This site on the DUF2795 domain-containing protein poses a problem of mixed chemistry. Its helices and loops set acidic side chains beside basic and hydrophobic ones, so an antibody Fv must satisfy opposite charges while covering nonpolar surface. The structures and outcomes that follow are all model predictions, untested by experiment.

Target: MAIFCNLEIIDAIRGIKFPITKSEILAYINNEDISEASKIALNKLKNREYGSIDEICENVKITCDLEIRNALSEMEFPADKNDIMDYARFRNYSEFVVKSLEDLPDSYIFKSISDICKELS

Starting design: VH: QVQLQESGPGLVKPSETLSLTCTVSGGSVSSSRWSWIRQPPGKGLEWIGYITRSRKTFYNPSLKSRVTISVDTAKNQFSLNLNSVTAADTAVYYCARLSAIYLSGYYGGIGMDVWGQGTPVTVSS VL: DIVMTQSPLSLPVTPGEPASMSCRSSQSLVLNFGNSYLDWYLQKPGQSPQLLIYLASNRASGVSDRFSGSGSGTNFTLKISRVEAEDVGVYYCMQNSLESGTFGPGTKVDIK

Structure prediction before any mutation:
């Protein structure tokens, strides 16, 4: 099963009372210390009511979380998916990082972390 | 079906550079990772290093200061240069394809699934 | 640096009988998702090595189900359920849990 929320989103929204709208979710997390990628992902939610954390998380697409950017910050470019996966494997990063990187296309050669982040969104 | 063939001089003088080439047929040199392995006479296998599609190189730390692996896309080949050879570098040299391994859809690592025939190299004055 | 050891270094076998050999690493080969990064290769006389087992227990394509790999962490076993004459050769384990892979010294399998 794919997990669509990362831990920082789950922690940030666990106190929400349901039902809740997109705009209310965004207001709730406005002062939360979460990554820019998480804020962008929450901003992509459709304008509707949500009945649970699970329902929000099924509709969030996590792309370039700070944990991923930190994990790859010292990696040399250019790199393809297999290079990135080996880099992560040899450093034994979390299952979240490794599973997120599995979504990268096989055929691309990435020139920067920004290029990787574009493909994860 | 990918096939690999090593070529190069069988005899190299001490202090000179050993240069070997592996020719790839049945596939593109640009599509895979490629490895070099050697085996001294009567001894076991020793991994030398590999090169990735993006041209990153990874070398055995004991050889790192002397070894270069490179790719020639026009000739569909990859190569090994080993500088400043001694008698200890006498071995059969193999090239191999290094393939990605997946388990249940997850990337699990790499394995050497296609090997060349090997080419003997003697370092002697 | 990871040191790989194999035992026995020489293994005389009788066709039709089972055979077993071991490989040990100086540190754990376990990485993400609990996989052990240990491969087995066979080098038959006069031939190039061939991949038999990857990730400790998975048979490579075309490898007979007479071969099985087991173990985790630092201790690994390769078994042949019924030895055949064509199984003669040197069996190498290899760690690939680091950017720099390491072969073991090999177990030489010969007919008695």
């Amino acid at each position: 099963m794919a997990i669509f929320c990362n831990l920082e989103i789950i922690d940030a929204i666990r106190g929400i009372k349901f039902p809740i709208t997109k705009s209310e979710i965004l207001a709730y997390i406005n002062n939360e210390d979460i990554s820019e990628a998480s804020k962008i992902a929450l901003n992509k939610l459709k304008n509707r009511e949500y009945g649970s954390i699970d329902e929000i998380c099924e509709n969030v697409k996590i792309t370039c979380d700070l944990e991923i950017r930190n994990a790859l910050s010292e990696m040399e470019f250019p790199a393809d998916k297999n290079d990135i996966m080996d880099y992560a494997r040899f450093r034994n990063y979390s299952e979240f990082v490794v599973k997120s990187l599995e979504d990268l296309p096989d055929s691309y050669i990435f020139k920067s972390i920004s290029d990787i982040c574009k493909e994860l969104s | 079906q990918v096939q690999l063939q090593e070529s190069g001089p069988g005899l190299v003088k001490p202090s000179e550079t050993l240069s070997l080439t592996c020719t790839v047929s049945g596939g593109s040199v640009s599509s895979s990772r490629w490895s070099w392995i050697r085996q001294p006479p009567g001894k076991g296998l020793e991994w030398i290093g590999y090169i990735t599609r993006s041209r990153k190189t990874f070398y055995n730390p004991s050889l790192k200061s002397r070894v270069t692996i490179s790719v020639d896309t026009a000739k569909n080949q990859f190569s090994l240069n080993l500088n400043s050879v001694t008698a200890a570098d006498t071995a059969v040299y193999y090239c191999a394809r290094l393939s990605a391994i997946y388990l249940s859809g997850y990337y699990g690592g790499i394995g050497m699934d296609v090997w060349g025939q090997g080419t003997p190299v003697t370092v002697s004055s | 640096d990871i040191v790989m050891t194999q035992s026995p270094l020489s293994l005389p076998v009788t066709p039709g009988e089972p055979a077993s050999m071991s490989c040990r690493s100086s540190q754990s080969l376990v990485l993400n998702f609990g996989n052990s990064y240990l491969d087995w290769y066979l080098q038959k006389p006069g031939q190039s090595p061939q991949l038999l087992i990857y990730l400790a227990s998975n048979r490579a394509s075309g490898v007979s189900d007479r071969f099985s790999g087991s173990g985790s962490g630092t201790n690994f076993t390769l078994k042949i359920s019924r030895v055949e004459a064509e199984d003669v050769g040197v069996y190498y384990c290899m760690q690939n849990s680091l950017e720099s892979g390491t072969f073991g010294p090999g177990t030489k399998v010969d007919i008695k």

Numbering runs sequentially along each chain. Antibody residues are marked VH or VL; unmarked residues belong to the target.

## Variant 1: CDR-L1

VL changes L to F at position 31, F to L at 33 and Y to F at 37. VL L31 and VL Y37 rest against R89, while VL F33 covers E95, V98 and K99. The predicted call: worse. No reliable pose emerges, and the loss cannot be assigned to any one change.

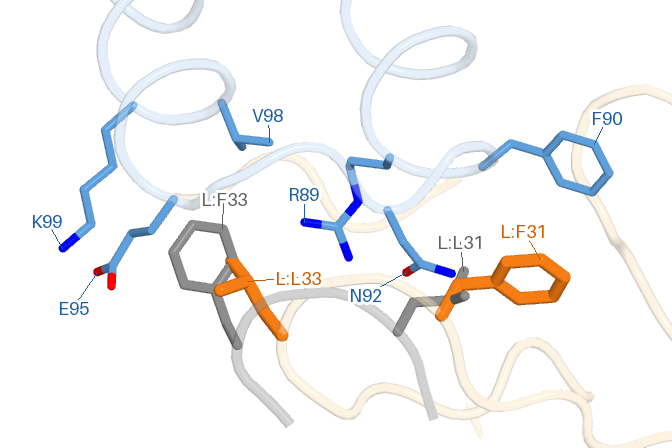
VL F to L at 33 and L to F at 31 near R89, E95, V98 and K99, with old side chains gray, new ones orange and target residues blue. Each close-up shows one of several predicted models, with close polar atoms joined by dashes; the text follows the consensus of the predictions, so the two can differ.

## Variant 2: VH 107

VH changes Y to R at position 107. The tyrosine lies against N82, M85 and D86, hydrogen-bonding to D86 and, through its backbone, to E102. Predicted affinity trails that of the working design. The complex is uncertain. Despite the nearby acids, arginine probably cannot replace the ring's broad packing.

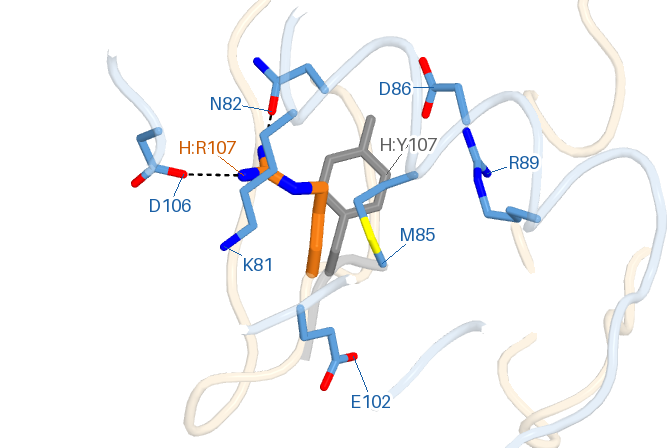
VH Y to R at 107 near N82, M85, D86 and E102.

## Variant 3: CDR-L1 and CDR-L3

VL changes F to G at position 33, N to T at 96 and S to A at 97. VL F33 covers E95, V98 and K99, the VL N96 backbone hydrogen-bonds to R89, and VL S97 grazes R89 and F90. The expected effect on affinity is detrimental. No dependable pose results. Glycine removes a hydrophobic side chain, a plausible but unisolated cause.

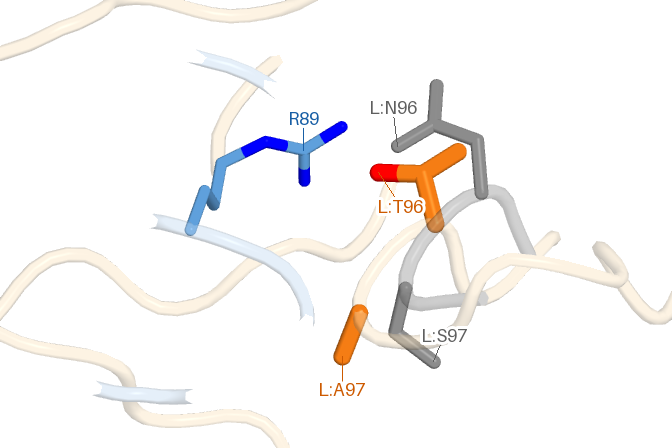
VL N to T at 96 and S to A at 97 near R89.

## Variant 4: VL 37 and 99

VL changes Y to R at position 37 and E to F at 99. The tyrosine contacts R89; the glutamate lies against F90 and forms a salt bridge with R91. Here, predicted binding suffers. The binding mode is unresolved. Placing a positive charge beside R89 and removing the partner of R91 could both contribute.

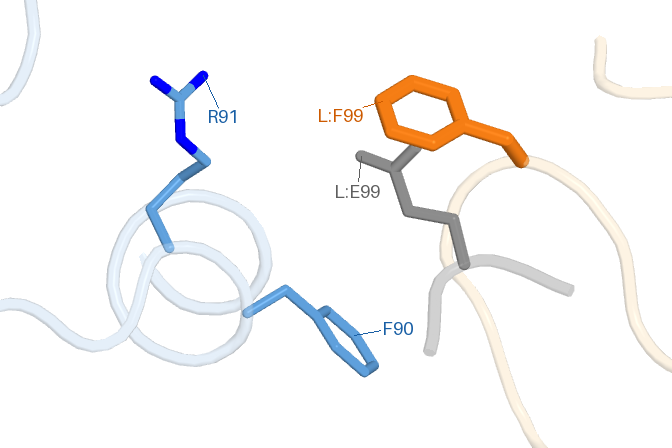
VL E to F at 99 near F90 and R91.

## Variant 5: VH 54

VH changes S to A at position 54. The serine sits against P78 and A79, hydrogen-bonding to D83 and the P78 backbone. Modelled binding with alanine improves, and the change is kept. Alanine retains the packing without the hydrogen bonds. Perhaps the hydroxyl never repays the cost of shedding its water.

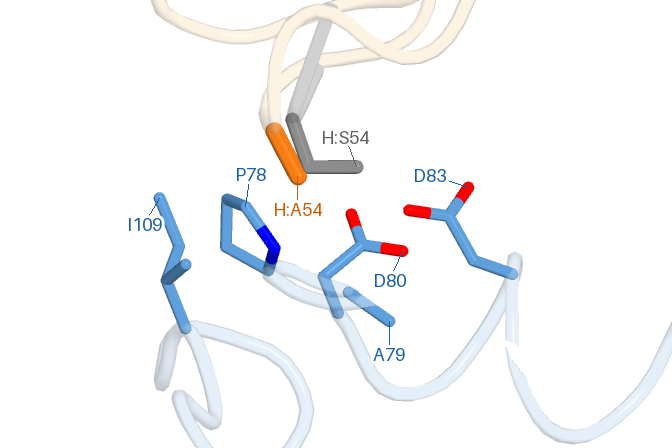
VH S to A at 54 near P78, A79 and D83.

## Variant 6: VH 108

VH changes G to Y at position 108, where glycine only brushes R89. The computed call: worse. Tyrosine adds little contact, while neighbouring VH Y107 loses its hold on D86 and E102. In this setting, the added bulk seems to disturb the loop.

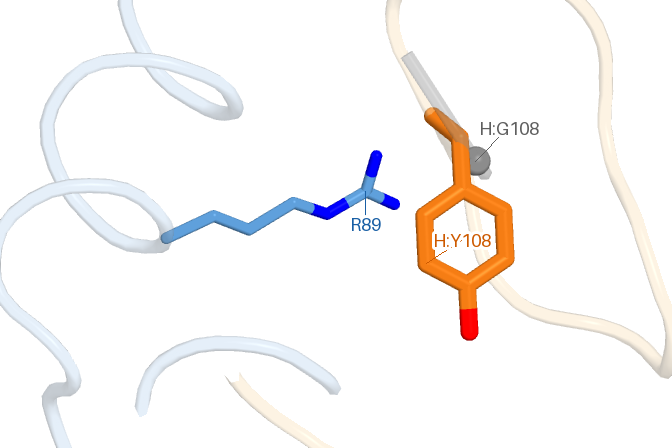
VH G to Y at 108 near R89.

## Variant 7: VH 52 and VL 97

VH changes T to V at position 52, and VL changes S to G at 97. The threonine now both contacts and hydrogen-bonds to D83; the serine skims R89 and F90. Predicted affinity falls far below that of the working design. No credible pose is found. Valine lacks a hydroxyl for D83, though glycine may also loosen CDR-L3.

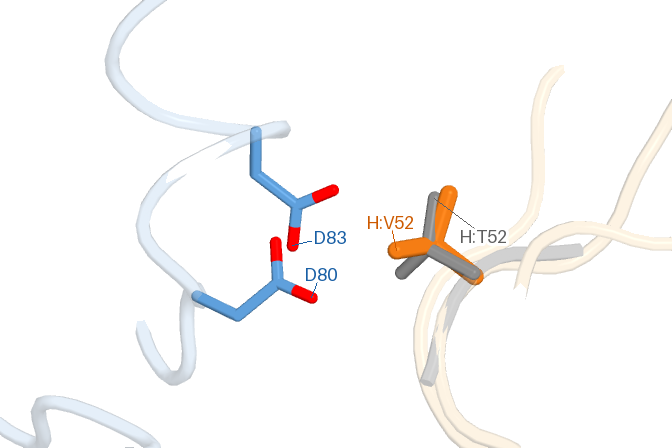
VH T to V at 52 near D80 and D83, overlaid on the earlier design's pose.

## Variant 8: VH 52

VH changes T to S at position 52, again at the contact with D83. The expected effect on affinity is strongly detrimental. The pose is unreliable even though a hydroxyl remains. Threonine's methyl may supply packing and orient that hydroxyl, so both groups probably matter.

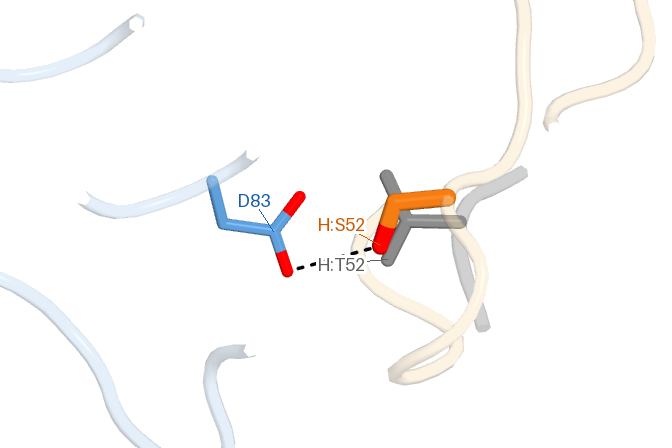
VH T to S at 52 beside D83.

## Variant 9: VH 33

VH changes R to K at position 33. The arginine lies against N82, hydrogen-bonds to its backbone and forms salt bridges with D83 and D86. On this change, predicted binding suffers badly. No trustworthy complex forms. Lysine keeps the charge, but probably cannot span these partners as a flat guanidinium group does.

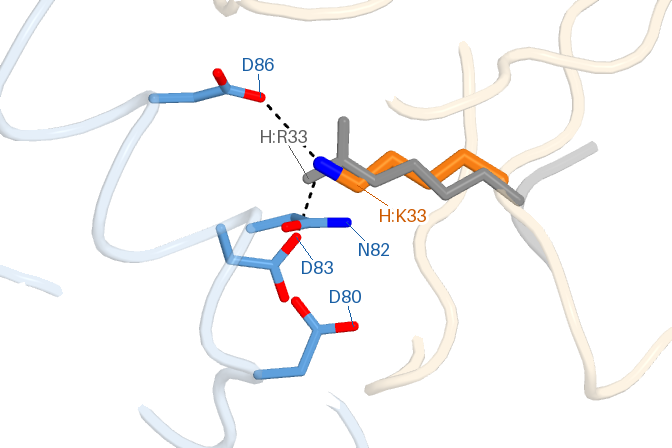
VH R to K at 33 near N82, D83 and D86.

## Variant 10: VH 108 and CDR-L3

VH changes G to Y at position 108, while VL changes N to R at 96 and L to R at 98. The glycine grazes R89, the asparagine backbone hydrogen-bonds to it, and the leucine brushes F90. Modelled binding with this combination improves, and all three carry forward.

The new side chains make only glancing contact. R89 gains a hydrogen bond from the VH Y107 backbone and contact with VL F33, while losing its packing with VL L31 and VL Y37. Since the tyrosine alone fared worse, one or both arginines likely help, perhaps by rearranging the loops around R89.

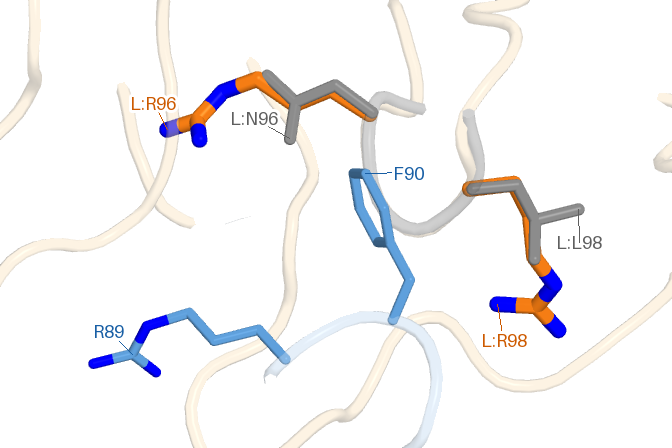
VL N to R at 96 and L to R at 98 near R89 and F90.

## Variant 11: CDR-H2 and CDR-H3

VH changes R to F at position 53, G to N at 105 and Y to D at 106. The arginine pairs with D80 and hydrogen-bonds to the D106 and S107 backbones. The glycine skims E102, and the tyrosine rests on K99 and E102. The predicted call: far worse. The pose is undetermined. Losing a salt bridge and putting an acid beside E102 are both plausible causes.

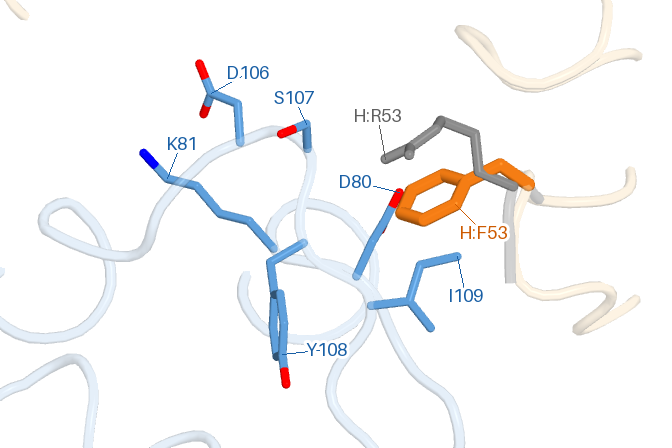
VH R to F at 53 near D80, D106 and S107, overlaid on the earlier design's pose.

## Variant 12: VH 107

VH changes Y to N at position 107. The tyrosine still covers N82, M85 and D86, with hydrogen bonds to D86, R89 and E102. Computed affinity trails the working design's by a wide margin. No convincing pose appears. As with arginine, polar groups seem a poor substitute for the ring.

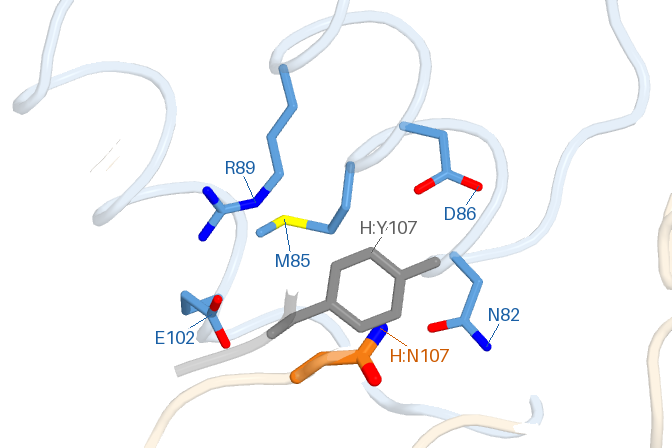
VH Y to N at 107 near N82, M85 and D86, overlaid on the earlier design's pose.

## Variant 13: VH 110

VH changes I to Q at position 110, where isoleucine has no lasting target contact. The expected effect on affinity is beneficial, so glutamine stays. It lightly touches N82 and D86, while VH Y106 loses contact with K99. An amide may suit this polar neighbourhood, but the contacts explain little.

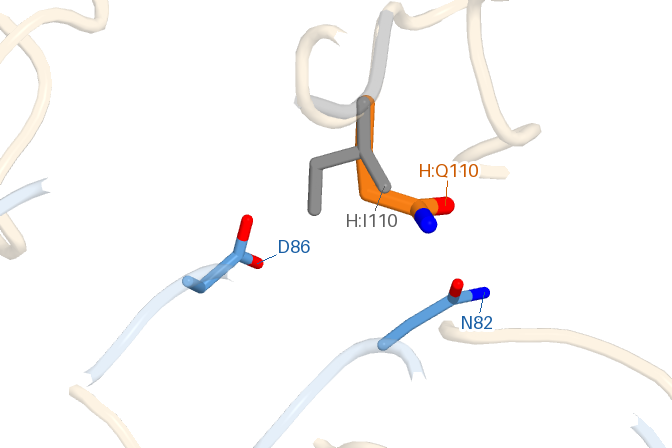
VH I to Q at 110 near N82 and D86.

## Variant 14: VH 111 and VL 33

VH changes G to A at position 111, and VL changes F to L at 33. The glycine makes no regular target contact; the phenylalanine covers E95, V98 and K99. With this pair, predicted binding improves, and both are kept.

Leucine fits against R89, E95 and V98, while alanine stays clear of the target. VH Y106 regains K99, VL N32 reaches R89, and VH A54 loses P78. Either better packing or a stiffer CDR-H3 could be responsible. Leucine also appeared in variant 1, so its value may depend on its neighbours.

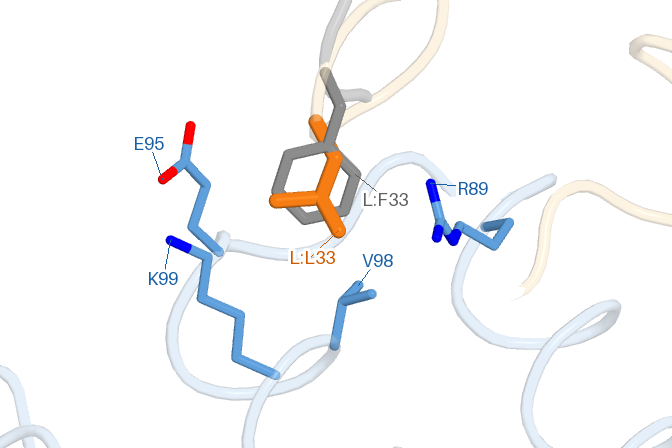
VL F to L at 33 near R89, E95, V98 and K99.

## Variant 15: VL 32

VL changes N to K at position 32. The asparagine contacts R89 and N92, hydrogen-bonding to N92 through its own backbone and to the backbone of Y93. Predicted binding with lysine roughly holds, so the working design stands. Lysine packs against N92 and Y93, with backbone hydrogen bonds to R89 and N92, an apparently even trade.

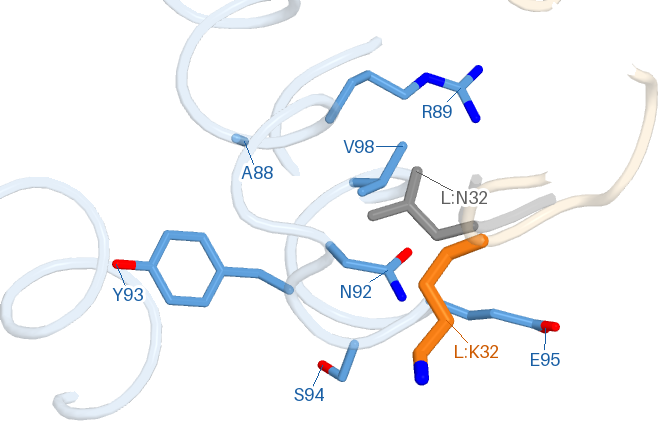
VL N to K at 32 near R89, N92 and Y93.

## What the target wants

The best design is variant 14, which incorporates variants 5, 10 and 13. It is predicted to bind far better than the start, with a confidently modelled interface.

Final design: VH: QVQLQESGPGLVKPSETLSLTCTVSGGSVSSSRWSWIRQPPGKGLEWIGYITRARKTFYNPSLKSRVTISVDTAKNQFSLNLNSVTAADTAVYYCARLSAIYLSGYYYGQAMDVWGQGTPVTVSS VL: DIVMTQSPLSLPVTPGEPASMSCRSSQSLVLNLGNSYLDWYLQKPGQSPQLLIYLASNRASGVSDRFSGSGSGTNFTLKISRVEAEDVGVYYCMQRSRESGTFGPGTKVDIK

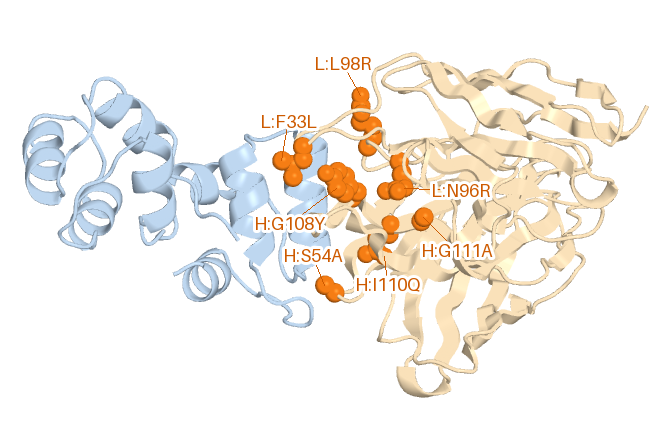
The final complex, with the target pale blue, the binder pale orange and side chains differing from the start as orange spheres.

The predictions favor arginine at VH 33 for D83 and D86, threonine at VH 52 for D83, and tyrosine at VH 107 across N82, M85 and D86. Even conservative replacements at VH 33 and 52 are best avoided. Nearby, they favor small, nonpolar alanine at VH 54 and polar glutamine at VH 110.

With less certainty, because these positions changed only in groups, they favor arginine at VH 53 for D80, glutamate at VL 99 for R91, tyrosine at VH 106 over K99 and E102, and a hydrophobic side chain at VL 33 against V98. R89 ends up surrounded by VH Y108 and CDR-L1, but tyrosine at VH 108 is favored only alongside the CDR-L3 changes. The predicted gains come from adjusting the surroundings while preserving the salt bridges and the central tyrosine.